# A minibinder against a Phytophthora rubi Crinkler effector protein

A tryptophan in a loop marked one end of the binding site on this target, a Crinkler effector protein N-terminal domain-containing protein from Phytophthora rubi. The site also included an extended stretch rich in isoleucine and valine, and several helical residues.

Target sequence: MVEISLKCAIVGQPGTFDVTTDDGKKVSVLKKEIKSDNSTTITCDTKDLKLFLAKKDGEWMRDVDPAVLELREGWVHPDVQTLIDGKRMWETRTIRDVLEENHMTTPQSSQVHVLVVVPTAIVIDVGGDEYESICTRELRYYKQRGNLIKVQHT

Starting binder, 91 residues: SPELTKEQAEKFVKALIKIARKFSYRSEFKELKREVESLMKAGRYTEAVALAIERIIGSKRFKQAKMIELNGVIITPEILKRARLSMLRPN

The predicted pose of the binder on its target:
Amino acid sequence: MVEISLKCAIVGQPGTFDVTTDDGKKVSVLKKEIKSDNSTTITCDTKDLKLFLAKKDGEWMRDVDPAVLELREGWVHPDVQTLIDGKRMWETRTIRDVLEENHMTTPQSSQVHVLVVVPTAIVIDVGGDEYESICTRELRYYKQRGNLIKVQHT
Amino acid sequence: SPELTKEQAEKFVKALIKIARKFSYRSEFKELKREVESLMKAGRYTEAVALAIERIIGSKRFKQAKMIELNGVIITPEILKRARLSMLRPN
């Protein structure tokens, strides 16, 4: 099996990180490697991660692409949104199979390869009692009707 | 619903800007910040908060979200929509 280095980005979070792995491993193993490297920021179950090839116009997205520059700053450019609305990497496929099926060339260091989508509960710490009071009043109404998922404490 | 004070609106705007940062395209976010700042400077506090909420709930990524957590409570996007309506209704 061939060693590969994949530059990964968590969509909506600044920065990128590299994962060195084996192209014979399944995408499910790649998800475990990604979560292991980011265990403080990825708190969801590994199976809920969604991975996407950073493919634009038949090629790996390059570091200098405006969409990648924004991705590194934690923005979601429309080009990235289009990718993550599309076909994900199936977890039962090997990394090699995914690359071959999509006609991807060997990953290079000047590129971004994998977009990571984490199912998000957006934690909002407003510090403001009045906004909390307004939203909490609506939340209590909705909660009383049995329609809410909640976290009881911090 | 009484008009928000400056202090109340500043706290809401701070929170809503954090949400908008997560859901908006960069250019849309920059435009929202400018519009909110203009309304806040003009003393139009409730309008600034309502505009920020409207832009968040109208965004594609927010519409795709299944849940958000607000100060330790997980809520749906529908709750944020109701909060906007609550701000815009007379008492």

All structures and binding outcomes here were predicted by computation, and none was measured. Each step mutated the baseline, meaning the best design up to that point.

## Step 1: S24→L

Binder S24, in the loop after helix 1, grazed target W75. The predicted binding verdict for S24→L was an improvement, and the mutation was carried forward. Leucine also only brushed W75, while binder N71 gained packing against target V126 and Y131. The local contacts did not explain the gain.

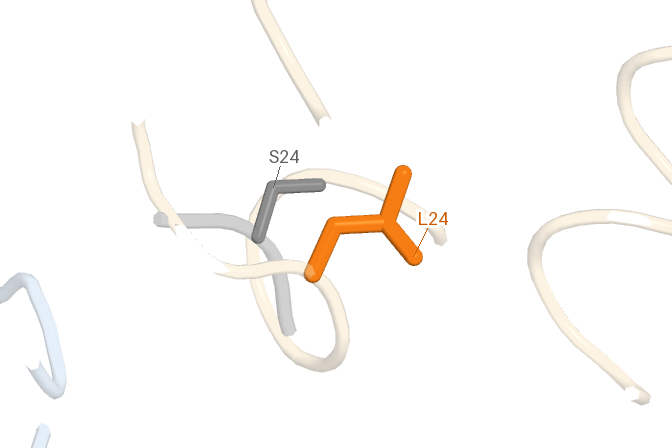
S24→L, with the old side chain gray and the new one orange; target residues, blue in other close-ups, were too distant to draw. In every panel, a dashed line is a polar contact in that particular model; the discussion ignores those that don't recur across predictions.

## Step 2: N71→V

Binder loop residue N71 hydrogen-bonded to the backbone of target I124 and V126 and lay against V126 and Y131. Compared with the baseline, N71→V produced looser predicted binding and was dropped. The binder adopted a different pose, with valine just reaching target Y142 and K150. Asparagine may have helped hold the original alignment.

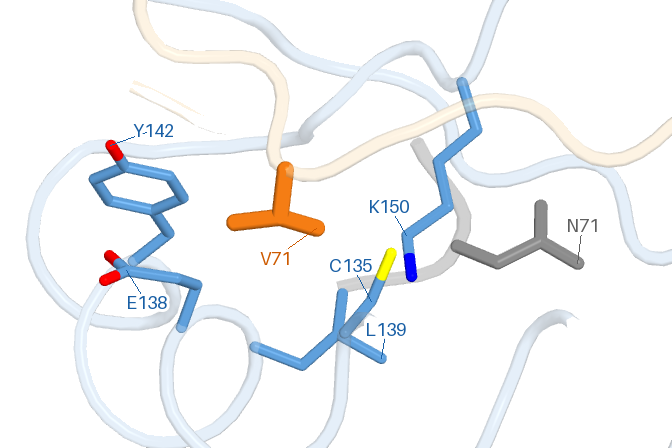
N71→V near target E138, Y142 and K150, with the old binder laid onto the new pose.

## Step 3: R21→K + R61→I + E69→R + V73→R

Binder R21 contacted target E73 and W75, and binder R61 met target V76. On the binder's strands, E69 paired with the backbone of target I122 and I124, and V73 skimmed target Y131. Modelled with the target, the variant seemed a far weaker binder and was discarded. It could not be placed reliably, so neither new contacts nor a culprit could be identified.

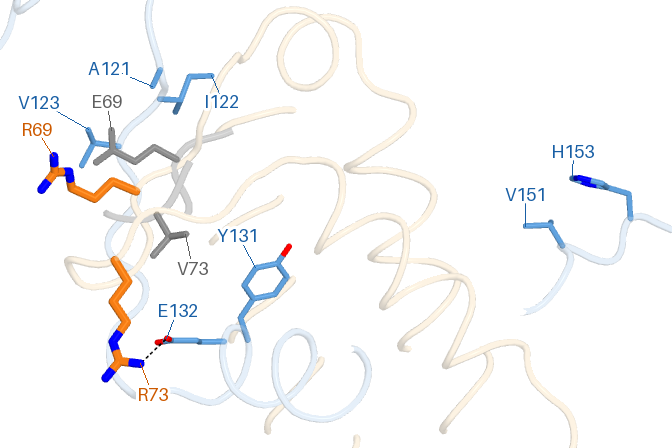
E69→R and V73→R, with target I122, V123, Y131 and E132.

## Step 4: A15→V

A15, in binder helix 1, rested against target V126, E130 and I134. A15→V was evaluated for its effect on binding, and the computed call was neutral, so alanine stayed. Valine kept the same partners, suggesting that slightly more bulk fitted but added little.

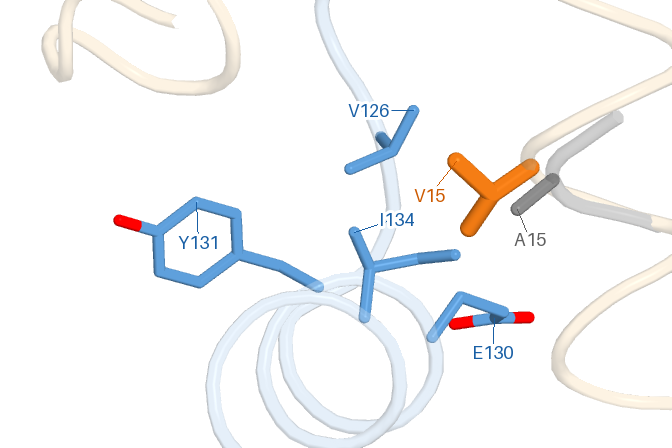
A15→V among target V126, E130, Y131 and I134.

## Step 5: Y25→S + E28→D + E31→R + S86→R

Binder loop residue Y25 covered target V76, H77 and P78. In the binder's helices, E28 and E31 had no stable partners, and S86 grazed target E138. The variant was predicted to perform far worse than the baseline and was rejected. S25 made only faint contact, while the new R86 formed a salt bridge with target E138. Losing the ring's broad packing surface was a plausible cause, though it was not tested alone.

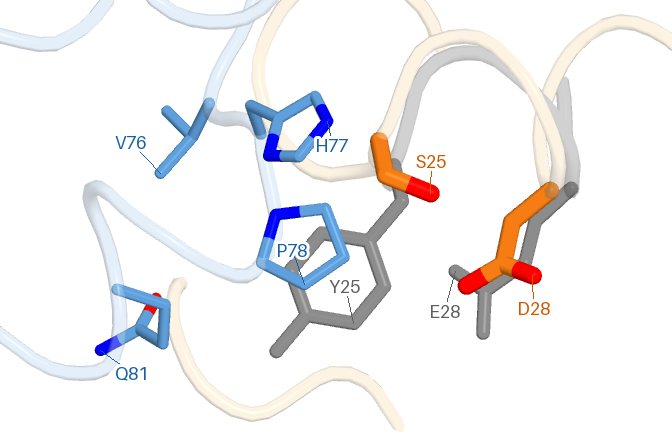
Y25→S and E28→D, with target V76, H77, P78 and Q81.

## Step 6: R82→M

R82, in binder helix 5, leaned on target Y142 and hydrogen-bonded to it. The verdict for R82→M was steady predicted binding, and the baseline stood. Methionine made no lasting target contact, so the arginine's interactions probably contributed little.

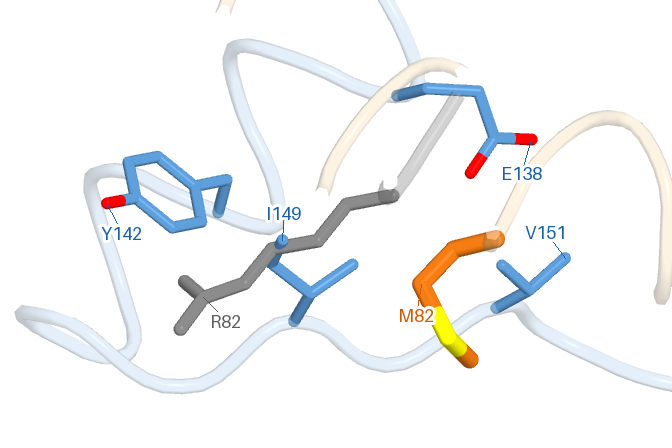
R82→M, with target E138, Y142, I149 and V151.

## Step 7: K11→G + F12→Y + L24→A + I79→A

In binder helix 1, K11 brushed target E130 and S133, and F12 sat against S133. Binder L24 grazed target W75, and binder I79 met target V151. Relative to the baseline, the set gave looser predicted binding and was not kept. The pose shifted, G11 and A79 lacked stable contacts, and Y12 and A24 only skimmed target I134 and W75, respectively. Reduced packing may have mattered, but the effects could not be separated.

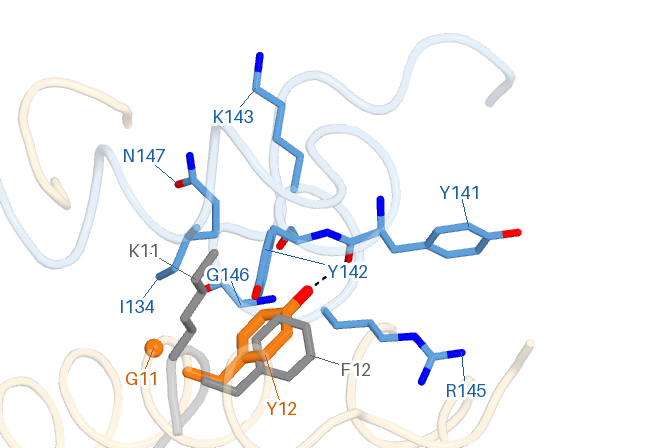
F12→Y and K11→G, with target I134, Y141 and Y142 and the old binder laid onto the new pose.

## Step 8: F12→H + R26→K + K66→G + I68→V

Binder F12 contacted target S133, and R26 in binder helix 2 lay against target E70 and W75. Binder K66 had no stable partner, while nearby I68 lightly touched target I122 and I124. In the modelled complex, the variant seemed a far stronger binder, and all four mutations entered the baseline.

The pose shifted, bringing H12 onto target I134 and seating V68 against target I122 and I124. K26 kept the earlier packing and added a salt bridge to target E73. Binder K18 gained contacts with target I124 and the D125 backbone. A closer fit along this hydrophobic stretch probably helped, although no single mutation could be credited.

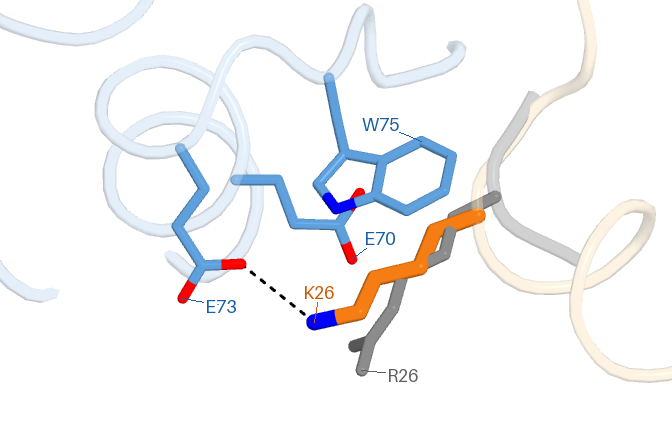
R26→K beside target E70, E73 and W75.

## Step 9: I79→R

I79, in binder helix 5, now nestled against target C135, L139 and Y142. When I79→R was evaluated, the computed call was strongly unfavorable, and isoleucine stayed. Arginine formed a salt bridge with target E138 in a shifted pose. The charge pair apparently could not replace the hydrophobic packing.

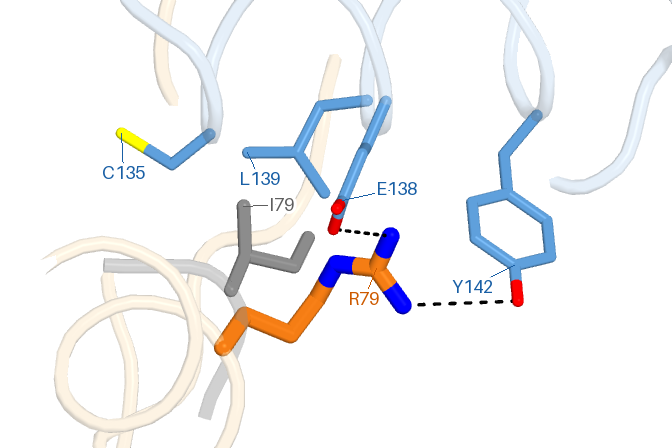
I79→R, with target C135, E138, L139 and Y142.

## Step 10: L16→M + K22→Y + Y25→M + L70→Y

Binder L16 and K22 touched target I134 and I122, respectively. Binder Y25 spanned target V76, H77, P78 and Q81, and binder L70 met target I124 and V126. Against the target, the variant was predicted to fare far worse than the baseline and was set aside. M16 moved to target Y131, Y22 added target I124, and Y70 traded I124 for Y131. M25 retained only target P78, again hinting at the tyrosine's value without isolating it.

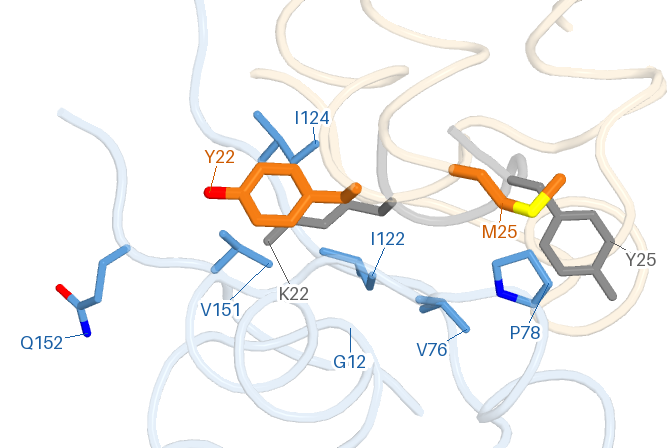
Y25→M and K22→Y, with target V76, P78, I122 and I124.

## Step 11: L24→I

Binder L24 still had only glancing contact with target W75. The verdict for L24→I was much worse predicted binding, so leucine remained. Isoleucine grazed W75 too, leaving the result unexplained by contacts. Its branching close to the backbone may have suited the loop poorly.

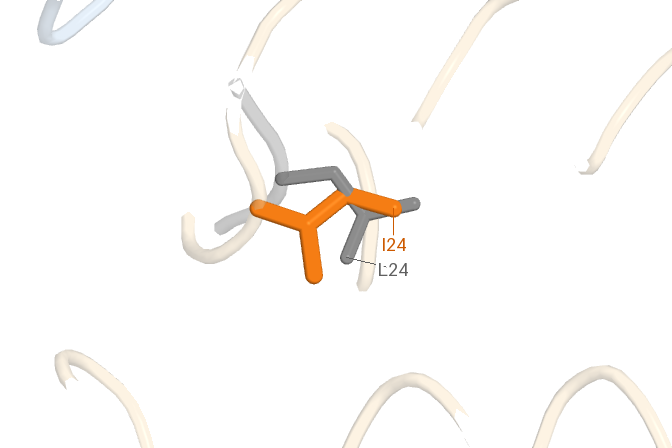
L24→I, with no target residue near enough to draw.

## Step 12: K18→L + Y25→W + L70→F + N71→Q

Binder K18, L70 and N71 all engaged the target stretch from I124 to V126, while binder Y25 covered the patch around target P78. Compared with the baseline, these mutations produced far looser predicted binding and were dropped. W25 kept the tyrosine's partners and F70 added target Y131, but L18 and Q71 lacked the earlier hydrogen bonds to the target backbone. The pose shifted, and binder E69 lost its bond to target I124. Disrupted strand pairing was a likely contributor.

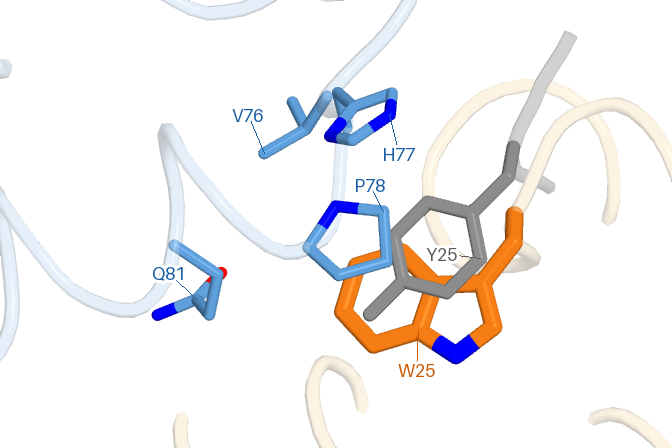
Y25→W against target V76, H77, P78 and Q81.

## Step 13: N71→S

Binder N71 bonded to the backbone of target I124 and V126. Modelled in complex, the N71→S variant seemed a weaker binder and was not adopted. Serine kept both bonds and added one to target D125, but binder K18 lost its bond to the D125 backbone. That exchange may have been costly, though the contacts gave no clear answer.

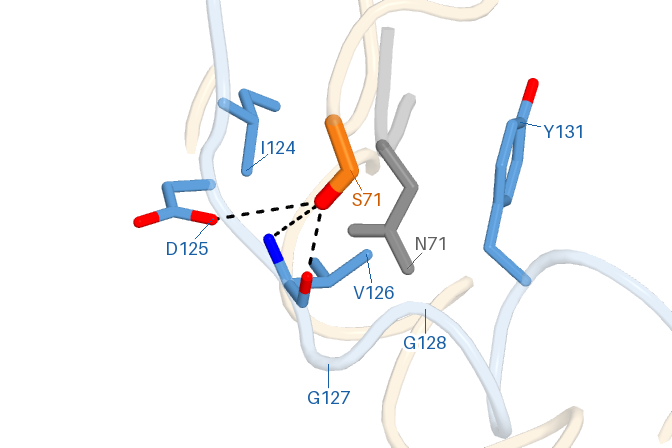
N71→S, with target I124, D125, V126 and Y131.

## Step 14: K18→Q

K18, in binder helix 1, lay across target I124 and V126 and bonded to the D125 backbone. On evaluation, the predicted effect of K18→Q was unfavorable, and lysine was retained. Glutamine kept only the V126 contact. Lysine's longer chain probably allowed it to pack while reaching the backbone with its amine.

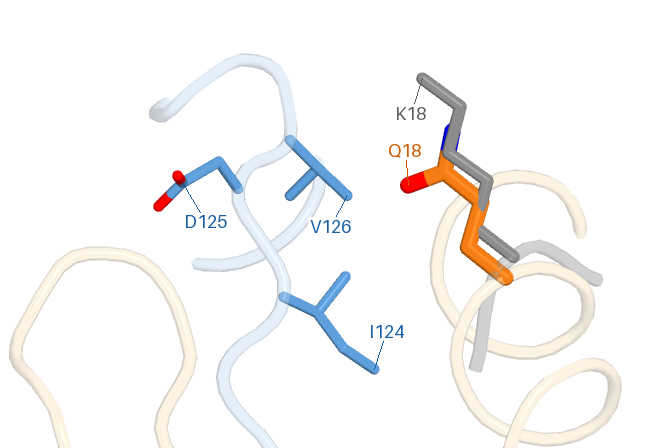
K18→Q beside target I124, D125 and V126.

## Step 15: A15→I + R21→G + F23→G + A83→I

In binder helix 1, A15 met target V126 and Y131, R21 engaged target E73 and W75, and F23 rested on target I122. Binder A83 touched target E138. The variant performed far worse than the baseline in the prediction and was rejected. In a shifted pose, I15 and I83 still met target Y131 and E138, respectively, but the glycines lost nearly all contact. They may also have loosened the helix, though no mutation was isolated.

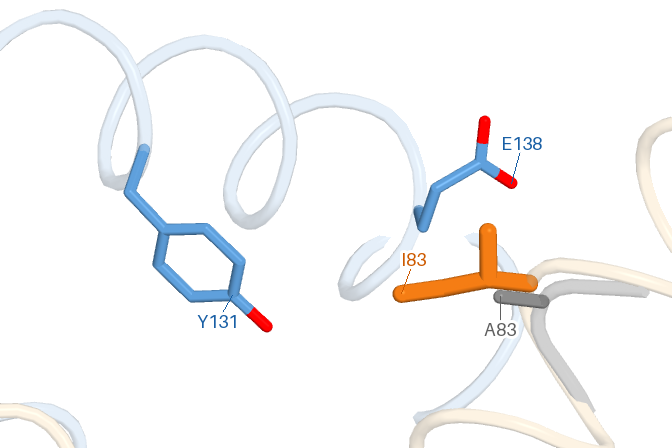
A83→I, with target Y131 and E138 and the old binder laid onto the new pose.

## Step 16: F29→H

F29, in binder helix 2, pressed against target W75. The verdict for F29→H was sharply worsened predicted binding, and phenylalanine stayed. Histidine still met W75, but binder K18, R61 and E69 lost packing on target I124, Q81 and V123, respectively. A smaller, more polar ring seemingly supported the interface less well.

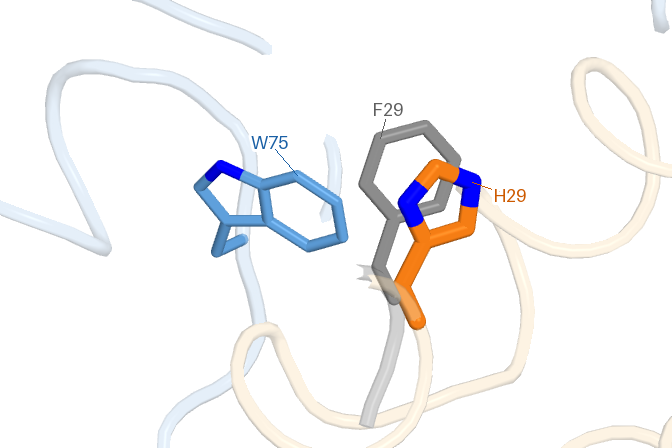
F29→H next to target W75.

## F12→H + S24→L + R26→K + K66→G + I68→V

The best design combined steps 1 and 8. It had a confidently modelled interface and was predicted to bind far better than the starting binder.

Final sequence: SPELTKEQAEKHVKALIKIARKFLYKSEFKELKREVESLMKAGRYTEAVALAIERIIGSKRFKQAGMVELNGVIITPEILKRARLSMLRPN

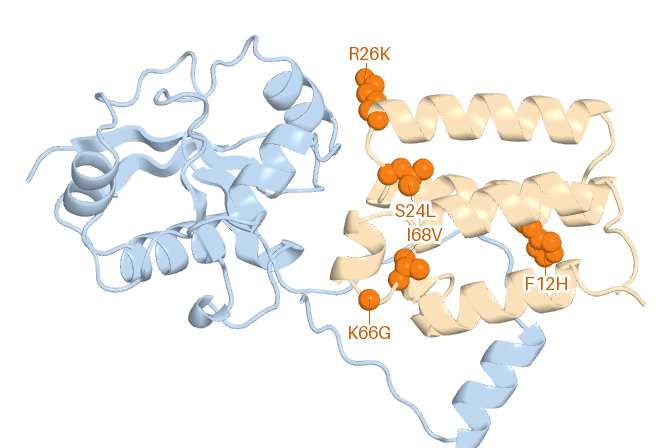
The final complex, with the target pale blue, the binder pale orange and side chains differing from the start as orange spheres.

## What the predictions favored

Around target W75, the predictions favored a nonpolar ring at binder position 29 and leucine at 24, despite that leucine's slight contact. The basic binder residues R21 and K26 lay against W75 while reaching target E73. Tyrosine at binder position 25 covered the adjoining patch, although its replacements were tested only in combinations.

Along target I122 to V126, the preferred design paired backbones through binder E69 and N71, with aliphatic V68 and L70 alongside and a long lysine at 18. Target C135, L139 and Y142 were better served by hydrophobic isoleucine than by arginine at binder position 79.

Binder positions 15 and 82 tolerated valine and methionine, respectively, in the earlier baseline. The single changes to avoid were glutamine at 18, isoleucine at 24, histidine at 29, valine or serine at 71, and arginine at 79. The predictions also disfavored variants that gained a salt bridge to target E138 while giving up hydrophobic packing.